Mutating a nanobody against a Legionella CheW-like domain-containing protein

Target, the CheW-like domain-containing protein from Legionella: MQFEKNIEYSQLRLSKIVEEKQAFIRFVMCGSYYALDFQHVNEVVEIPVITPYPETIPGHLGVVNLSGQILPVLDFTGEYIKINRISSLQNSGLLLVVNFTKDNPFGLIIKHPRRVEAAKKLLTSSTINIDGLPVRILRQCDFDSKENES

Starting nanobody (numbered sequentially, not by an antibody scheme): DVQLVESGGGSVQAGGSLRLSCAASGKTSRIFAMGWFRQAPGKEREGVAAGLTGLGFTYYADSVKGRFTVSLDNAENTVYLQMNSLKPEDTALYYCAAAEELGYDMLPPEDFAYWGQGTQVTVSS

Structure prediction before any mutation:
Amino acid sequence: MQFEKNIEYSQLRLSKIVEEKQAFIRFVMCGSYYALDFQHVNEVVEIPVITPYPETIPGHLGVVNLSGQILPVLDFTGEYIKINRISSLQNSGLLLVVNFTKDNPFGLIIKHPRRVEAAKKLLTSSTINIDGLPVRILRQCDFDSKENES
Amino acid sequence: DVQLVESGGGSVQAGGSLRLSCAASGKTSRIFAMGWFRQAPGKEREGVAAGLTGLGFTYYADSVKGRFTVSLDNAENTVYLQMNSLKPEDTALYYCAAAEELGYDMLPPEDFAYWGQGTQVTVSS
Repeated sequence: MQFEKNIEYSQLRLSKIVEEKQAFIRFVMCGSYYALDFQHVNEVVEIPVITPYPETIPGHLGVVNLSGQILPVLDFTGEYIKINRISSLQNSGLLLVVNFTKDNPFGLIIKHPRRVEAAKKLLTSSTINIDGLPVRILRQCDFDSKENES
Repeated sequence: DVQLVESGGGSVQAGGSLRLSCAASGKTSRIFAMGWFRQAPGKEREGVAAGLTGLGFTYYADSVKGRFTVSLDNAENTVYLQMNSLKPEDTALYYCAAAEELGYDMLPPEDFAYWGQGTQVTVSS
């Protein structure tokens, strides 16, 4: 009785130690793996026509219209603008719509999206190993400018 | 691995409705997309509709938009296909499918790693 209660108690404590996990969307941008908390993903869609800005804006590819909603498409890696083929990006992947704050959604051009989970305790680092691959975890601060963007 | 079990197929007159369901079991936590494909006799398998697990988004082939509705029950890992205003052209073997990862398109069959046995839908004129 007492020994069995101690074993059951230990098993209950072990089950409480089961790592808390968080769901992410993992994807590829320009050959590197990234992930975003799934709760900040609005949708993944085919890339609409991207309308470039009249003048080049650093970190931006242009805007898209998603069912009447206009949102910017960002060039997080800085590599898409170097390709000099913004009009051809529509066939190069999917559009990930991200909304860290409900008022300011934006798009990223991605490939190979999938659902992954990672233990929350590992998320103190900006790059973690997921399924044997180095994956950079993107957070709102990675997209926020310092107090002024120039 | 993942197992998919379809149900709901049958025969119906043109203009009628059917509701298909597909339950996923096994290692379902890695499923990113679930969807429906169909294959008519003598034709290639084509994508019908898909949904992304954990997101409120669904995607439809142009031929079924406005007539078919996909819904996902993420808690039960079940996808449904409500088919309204059925036409004889909708006659096909309907497959449920699941993908762990998409490439660069929403409904290419090559991205879907798991397939059900199929359920027959027959629409008579």

Nothing here was measured in a lab: all structures and outcomes are computed predictions.

1. Q: Does E100→A in CDR3 give the target a stronger partner than the starting design, our first incumbent? A: No, a weaker one is predicted. E100 forms a salt bridge with the target's R114, whereas alanine only grazes R114 and R115. Losing the charge pair probably explains the drop.

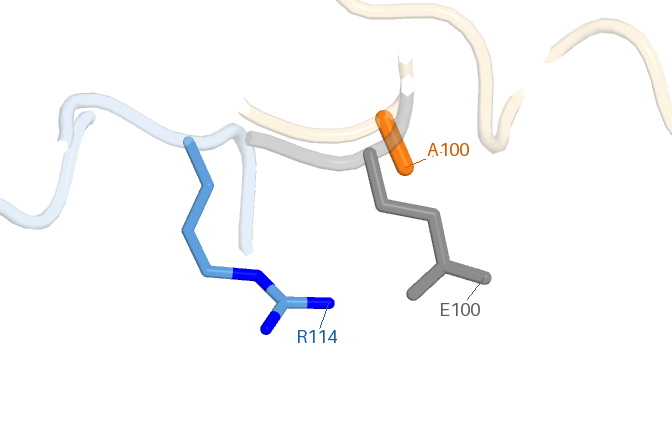
E100→A beside the target's R114, with the old side chain gray, the new one orange and target residues blue. These views use one predicted model apiece and draw its polar contacts as dashes; the description keeps to bonds found in a majority of the models.

2. Q: Is F57→Y in CDR2 expected to increase affinity? A: Yes, an increase is expected, and this candidate becomes the incumbent. Phenylalanine packs against the target's E43 and V45, tyrosine against V45 alone. The added hydroxyl may suit this partly polar surface, but the contacts do not explain the gain.

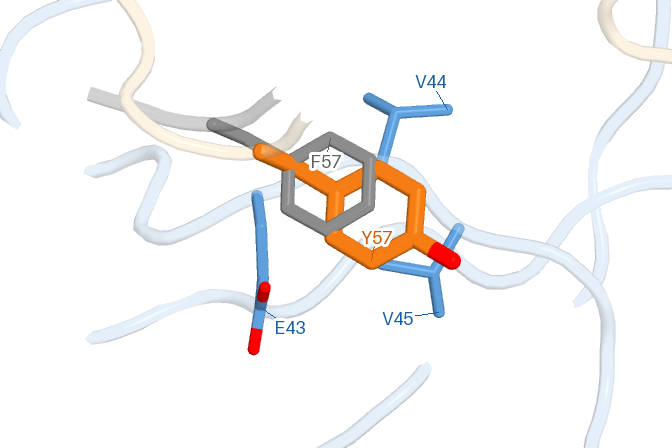
F57→Y with the target's E43, V44 and V45.

3. Q: Is a colleague right that F32→I in CDR1 binds more poorly than the incumbent? A: Yes, much more poorly, by prediction. F32 lies against the target's I25, P113, R114 and R115, while the isoleucine candidate has no reliable pose. A flat ring probably fits among these side chains in a way a smaller, branched group cannot.

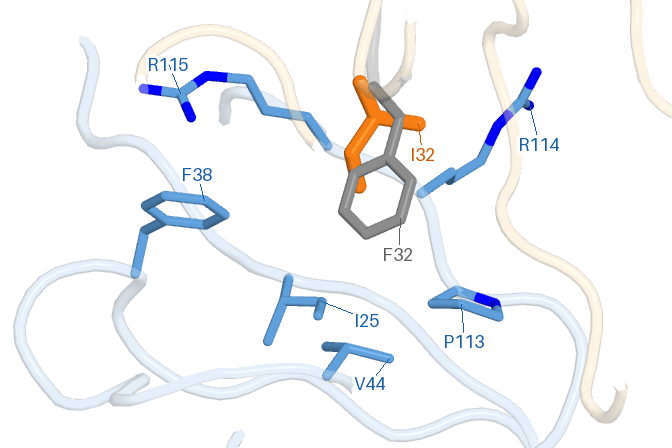
F32→I, laid onto the earlier pose, with the target's I25, F38, V44, P113, R114 and R115.

4. Q: Is L55→W in CDR2 likely to gain or lose affinity? A: It is likely to lose a great deal. Leucine packs against the target's F38 and V41, and tryptophan reaches I25 and V44 as well. Touching more residues does not ensure a better fit, and the large ring may crowd this hydrophobic patch.

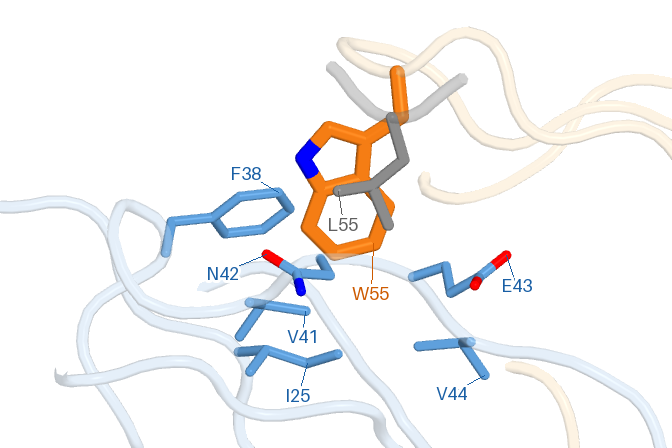
L55→W with the target's I25, F38, V41, N42, E43 and V44.

5. Q: Weaker or stronger: the binder with L55→E? A: Far weaker, as modelled. Leucine's packing against the target's F38 and V41 gives way to a complex that cannot be placed with confidence. Burying a carboxylate against nonpolar side chains is probably too costly.

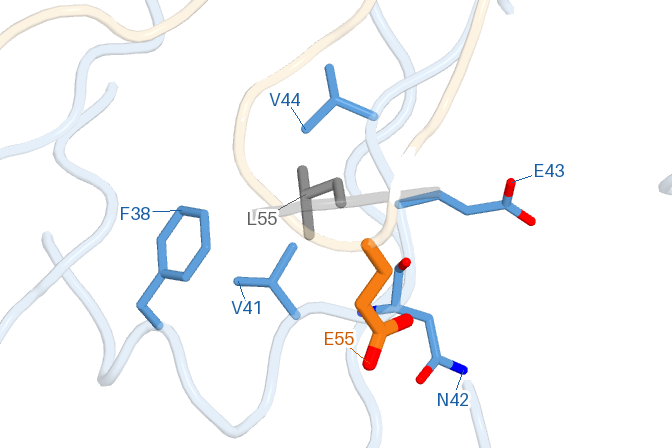
L55→E, laid onto the earlier pose, with the target's F38, V41, N42, E43 and V44.

6. Q: Does P108→I in CDR3 make a stronger partner for the target? A: Yes, a stronger one is predicted, and it takes over as incumbent. Neither residue keeps a steady contact with the target, so contacts offer no explanation. Replacing proline might let the loop settle differently.

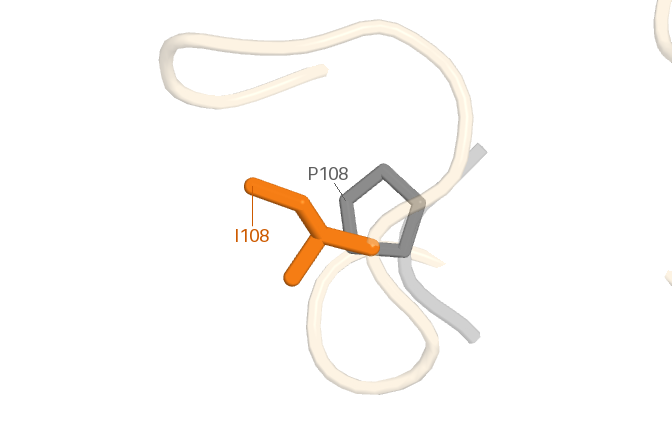
P108→I, with no target residue close enough to draw.

7. Q: Is Y57→H expected to raise affinity? A: No; little change is expected, and Y57 stays. Tyrosine rests on the target's V45, and histidine touches both V45 and E43. A smaller ring with polar atoms seems to serve about as well.

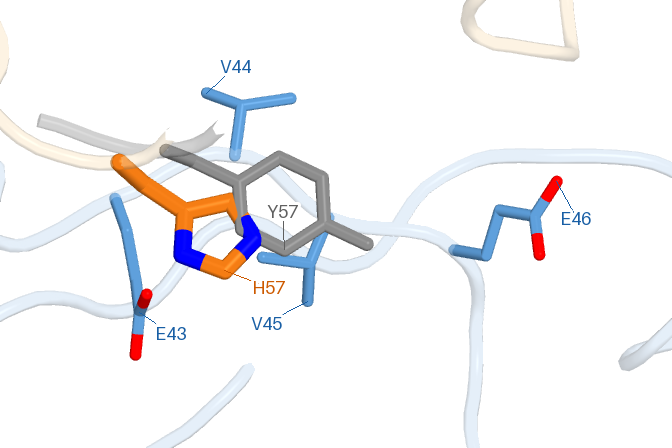
Y57→H with the target's E43, V44, V45 and E46.

8. Q: Is it true that G103→W in CDR3 binds more poorly than the incumbent? A: Yes, the predicted loss is large. G103 makes a backbone-to-backbone hydrogen bond with the target's H112, and with tryptophan no dependable pose emerges. This close approach may need glycine's small size or its freedom of backbone angles.

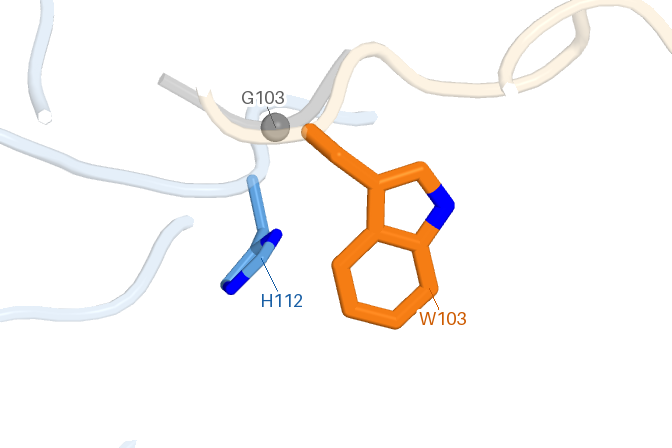
G103→W with the target's H112.

9. Q: Should M106→Y in CDR3 gain or lose affinity? A: Likely neither, so M106 remains. Methionine packs against the target's V44, V45 and L94. Tyrosine keeps the packing on V45 and L94 but meets V44 through a hydrogen bond to its backbone. That bond may only just repay the cost of burying a hydroxyl.

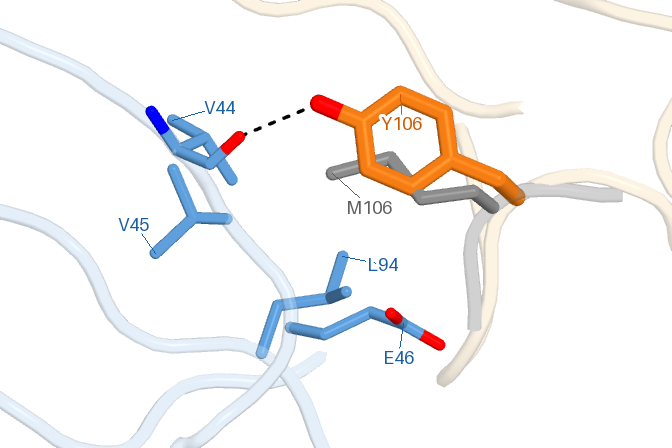
M106→Y with the target's V44, V45, E46 and L94.

10. Q: Weaker or stronger: the binder with Y104→H in CDR3? A: Much weaker, by prediction. Y104 only brushes the target's N91, S92, G93 and L94, yet histidine leaves the pose uncertain. Such light contacts do not account for the loss; tyrosine may instead help support the binder's own loop.

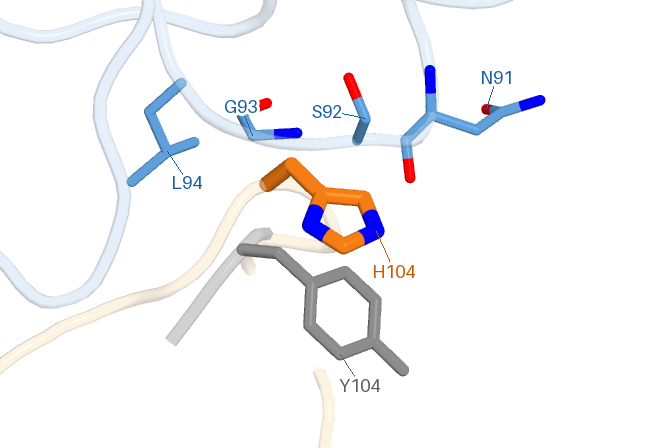
Y104→H, laid onto the earlier pose, with the target's N91, S92, G93 and L94.

11. Q: Would Y57→D give the target a stronger partner? A: No, a far weaker one is predicted. Tyrosine packs against the target's V45, whereas the aspartate candidate finds no convincing pose. The mutation removes the ring and brings negative charge toward the target's E43 and E46, and either could be responsible.

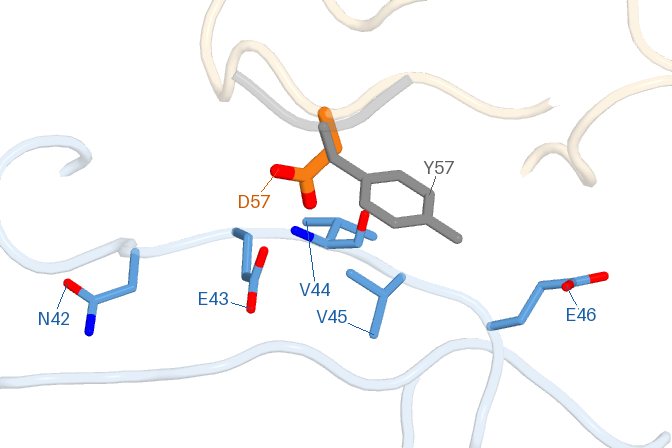
Y57→D, laid onto the earlier pose, with the target's N42, E43, V44, V45 and E46.

12. Q: Is L55→V expected to increase affinity? A: No; a large decrease is expected. Valine is hydrophobic too, but it yields no trustworthy pose and may be too short to reach the target's F38 and V41 as leucine does. Taken with tryptophan and glutamate, this suggests the site selects for both size and nonpolar character.

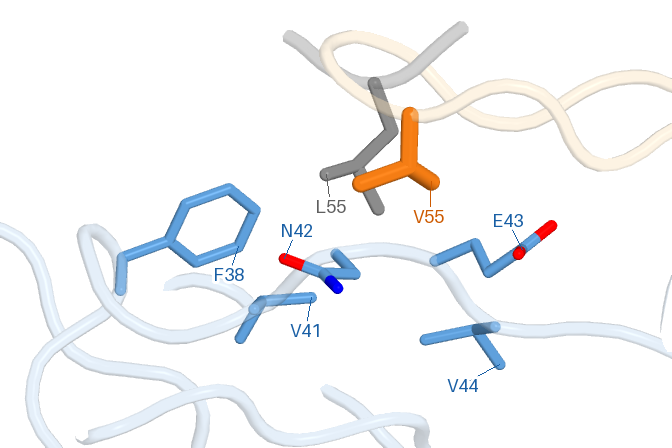
L55→V with the target's F38, V41, N42, E43 and V44.

13. Q: Is a colleague right to think M106→P binds more poorly? A: Yes, far more poorly in the prediction. Proline holds none of methionine's contacts with the target's V44, V45 and L94. The binder's Y104 now packs against the target's G93, but the backbone hydrogen bond from G103 to the target's H112 disappears. Proline probably reshapes the loop as well as vacating the patch.

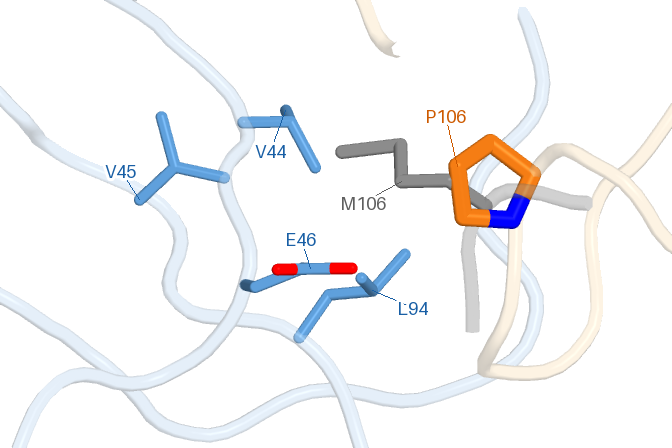
M106→P with the target's V44, V45, E46 and L94.

14. Q: Is M106→F likely to gain or lose affinity? A: It is likely to gain, and it becomes the incumbent. Phenylalanine keeps methionine's packing against the target's V44, V45 and L94 and also touches E46. Since tyrosine only matched methionine, this patch seems to prefer a ring with no hydroxyl to bury.

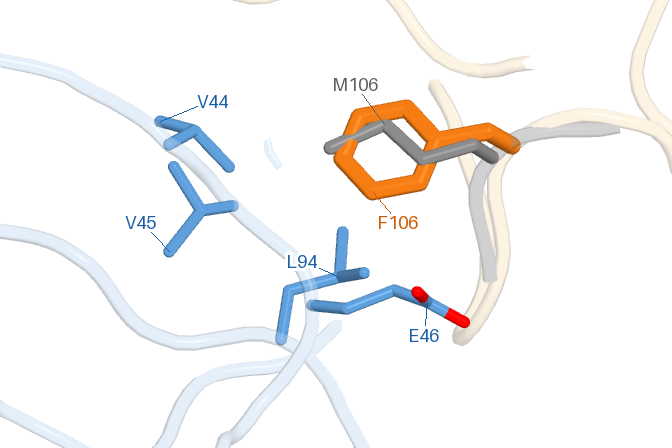
M106→F with the target's V44, V45, E46 and L94.

15. Q: Weaker or stronger: the binder with L52→Y in CDR2? A: Far weaker, as computed. Both residues pack against the target's V44, and tyrosine adds a hydrogen bond to its backbone. The contacts alone do not explain the loss, though the bigger ring may fit the space badly.

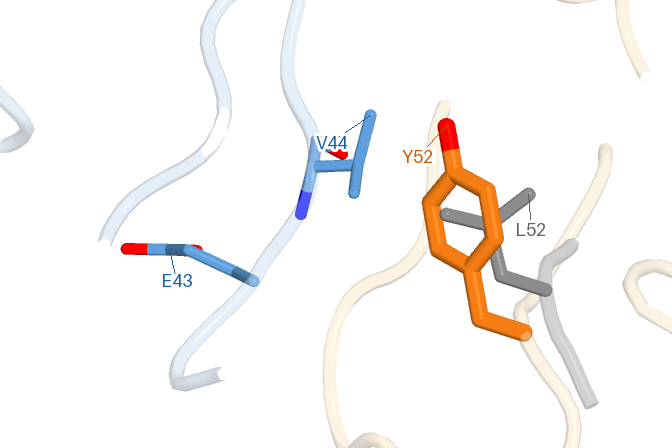
L52→Y with the target's E43 and V44.

16. Q: Does Y104→P make a stronger partner than the incumbent? A: No, a weaker one is predicted. Like tyrosine, proline only skims the target's N91, S92, G93 and L94, but neighbouring G103 loses its backbone hydrogen bond to the target's H112. The binder's R30 gains a salt bridge with the target's D131 while nearing the like-charged R114. As with histidine, a disturbed CDR3 is a plausible cause.

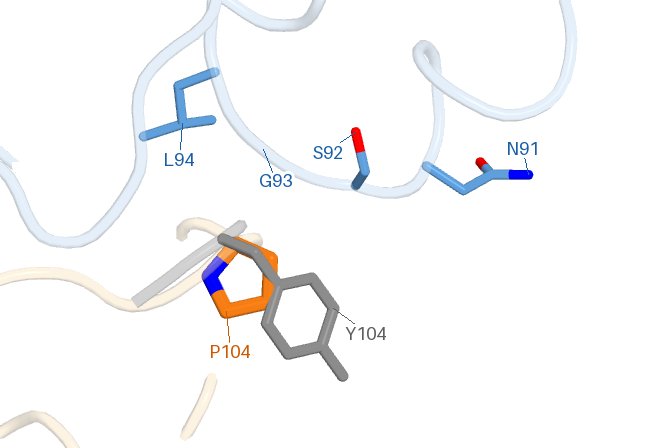
Y104→P with the target's N91, S92, G93 and L94.

17. Q: Is G54→L in CDR2 expected to increase affinity? A: No; it is expected to stay about the same, and G54 is kept. Glycine makes only glancing contact with the target's F38, while leucine packs against F38 and R115. The extra packing may be offset by lost backbone flexibility.

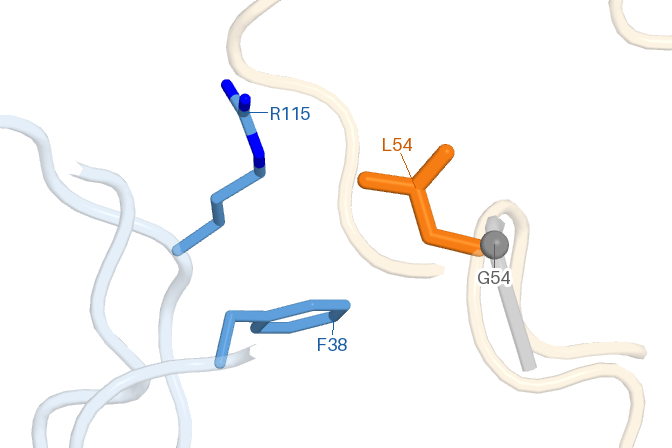
G54→L with the target's F38 and R115.

The best design carries F57→Y, P108→I and M106→F. It has a confidently modelled interface and is predicted to bind far better than the starting nanobody.

Its sequence: DVQLVESGGGSVQAGGSLRLSCAASGKTSRIFAMGWFRQAPGKEREGVAAGLTGLGYTYYADSVKGRFTVSLDNAENTVYLQMNSLKPEDTALYYCAAAEELGYDFLIPEDFAYWGQGTQVTVSS

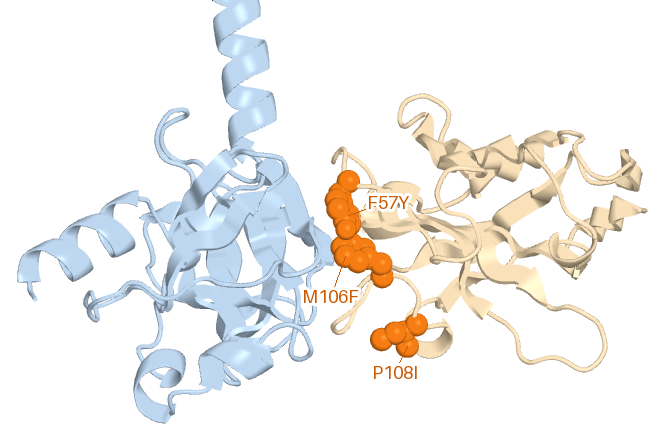
The final complex, with the target pale blue, the binder pale orange and the side chains that differ from the start as orange spheres.

What does this target want from a binder? The predictions favor closely fitted nonpolar side chains: F32 against the target's I25, P113, R114 and R115; L55 against its F38, V41 and V44; L52 against its V44; and F106 against its V44, V45, E46 and L94. Binder position 57, over the target's V45, does best with a ring bearing polar atoms, either tyrosine or histidine.

They also favor keeping E100 paired with the target's R114, G103 for its backbone bond to the target's H112, and Y104 despite its light contact. Isoleucine is preferred to proline at 108, away from the target. Other modelled contacts were never probed by mutation: the binder's E101 forms salt bridges with R26 and R114, its L102 bonds to the backbone of P113, and its Y59 hydrogen-bonds to E46.

The predictions argue against acidic residues at binder positions 55 and 57, bulky rings at 52, 55 and 103, smaller branched side chains at 32 and 55, histidine at 104, and proline at 104 or 106. An extra contact or hydrogen bond is not, by itself, enough to improve predicted binding.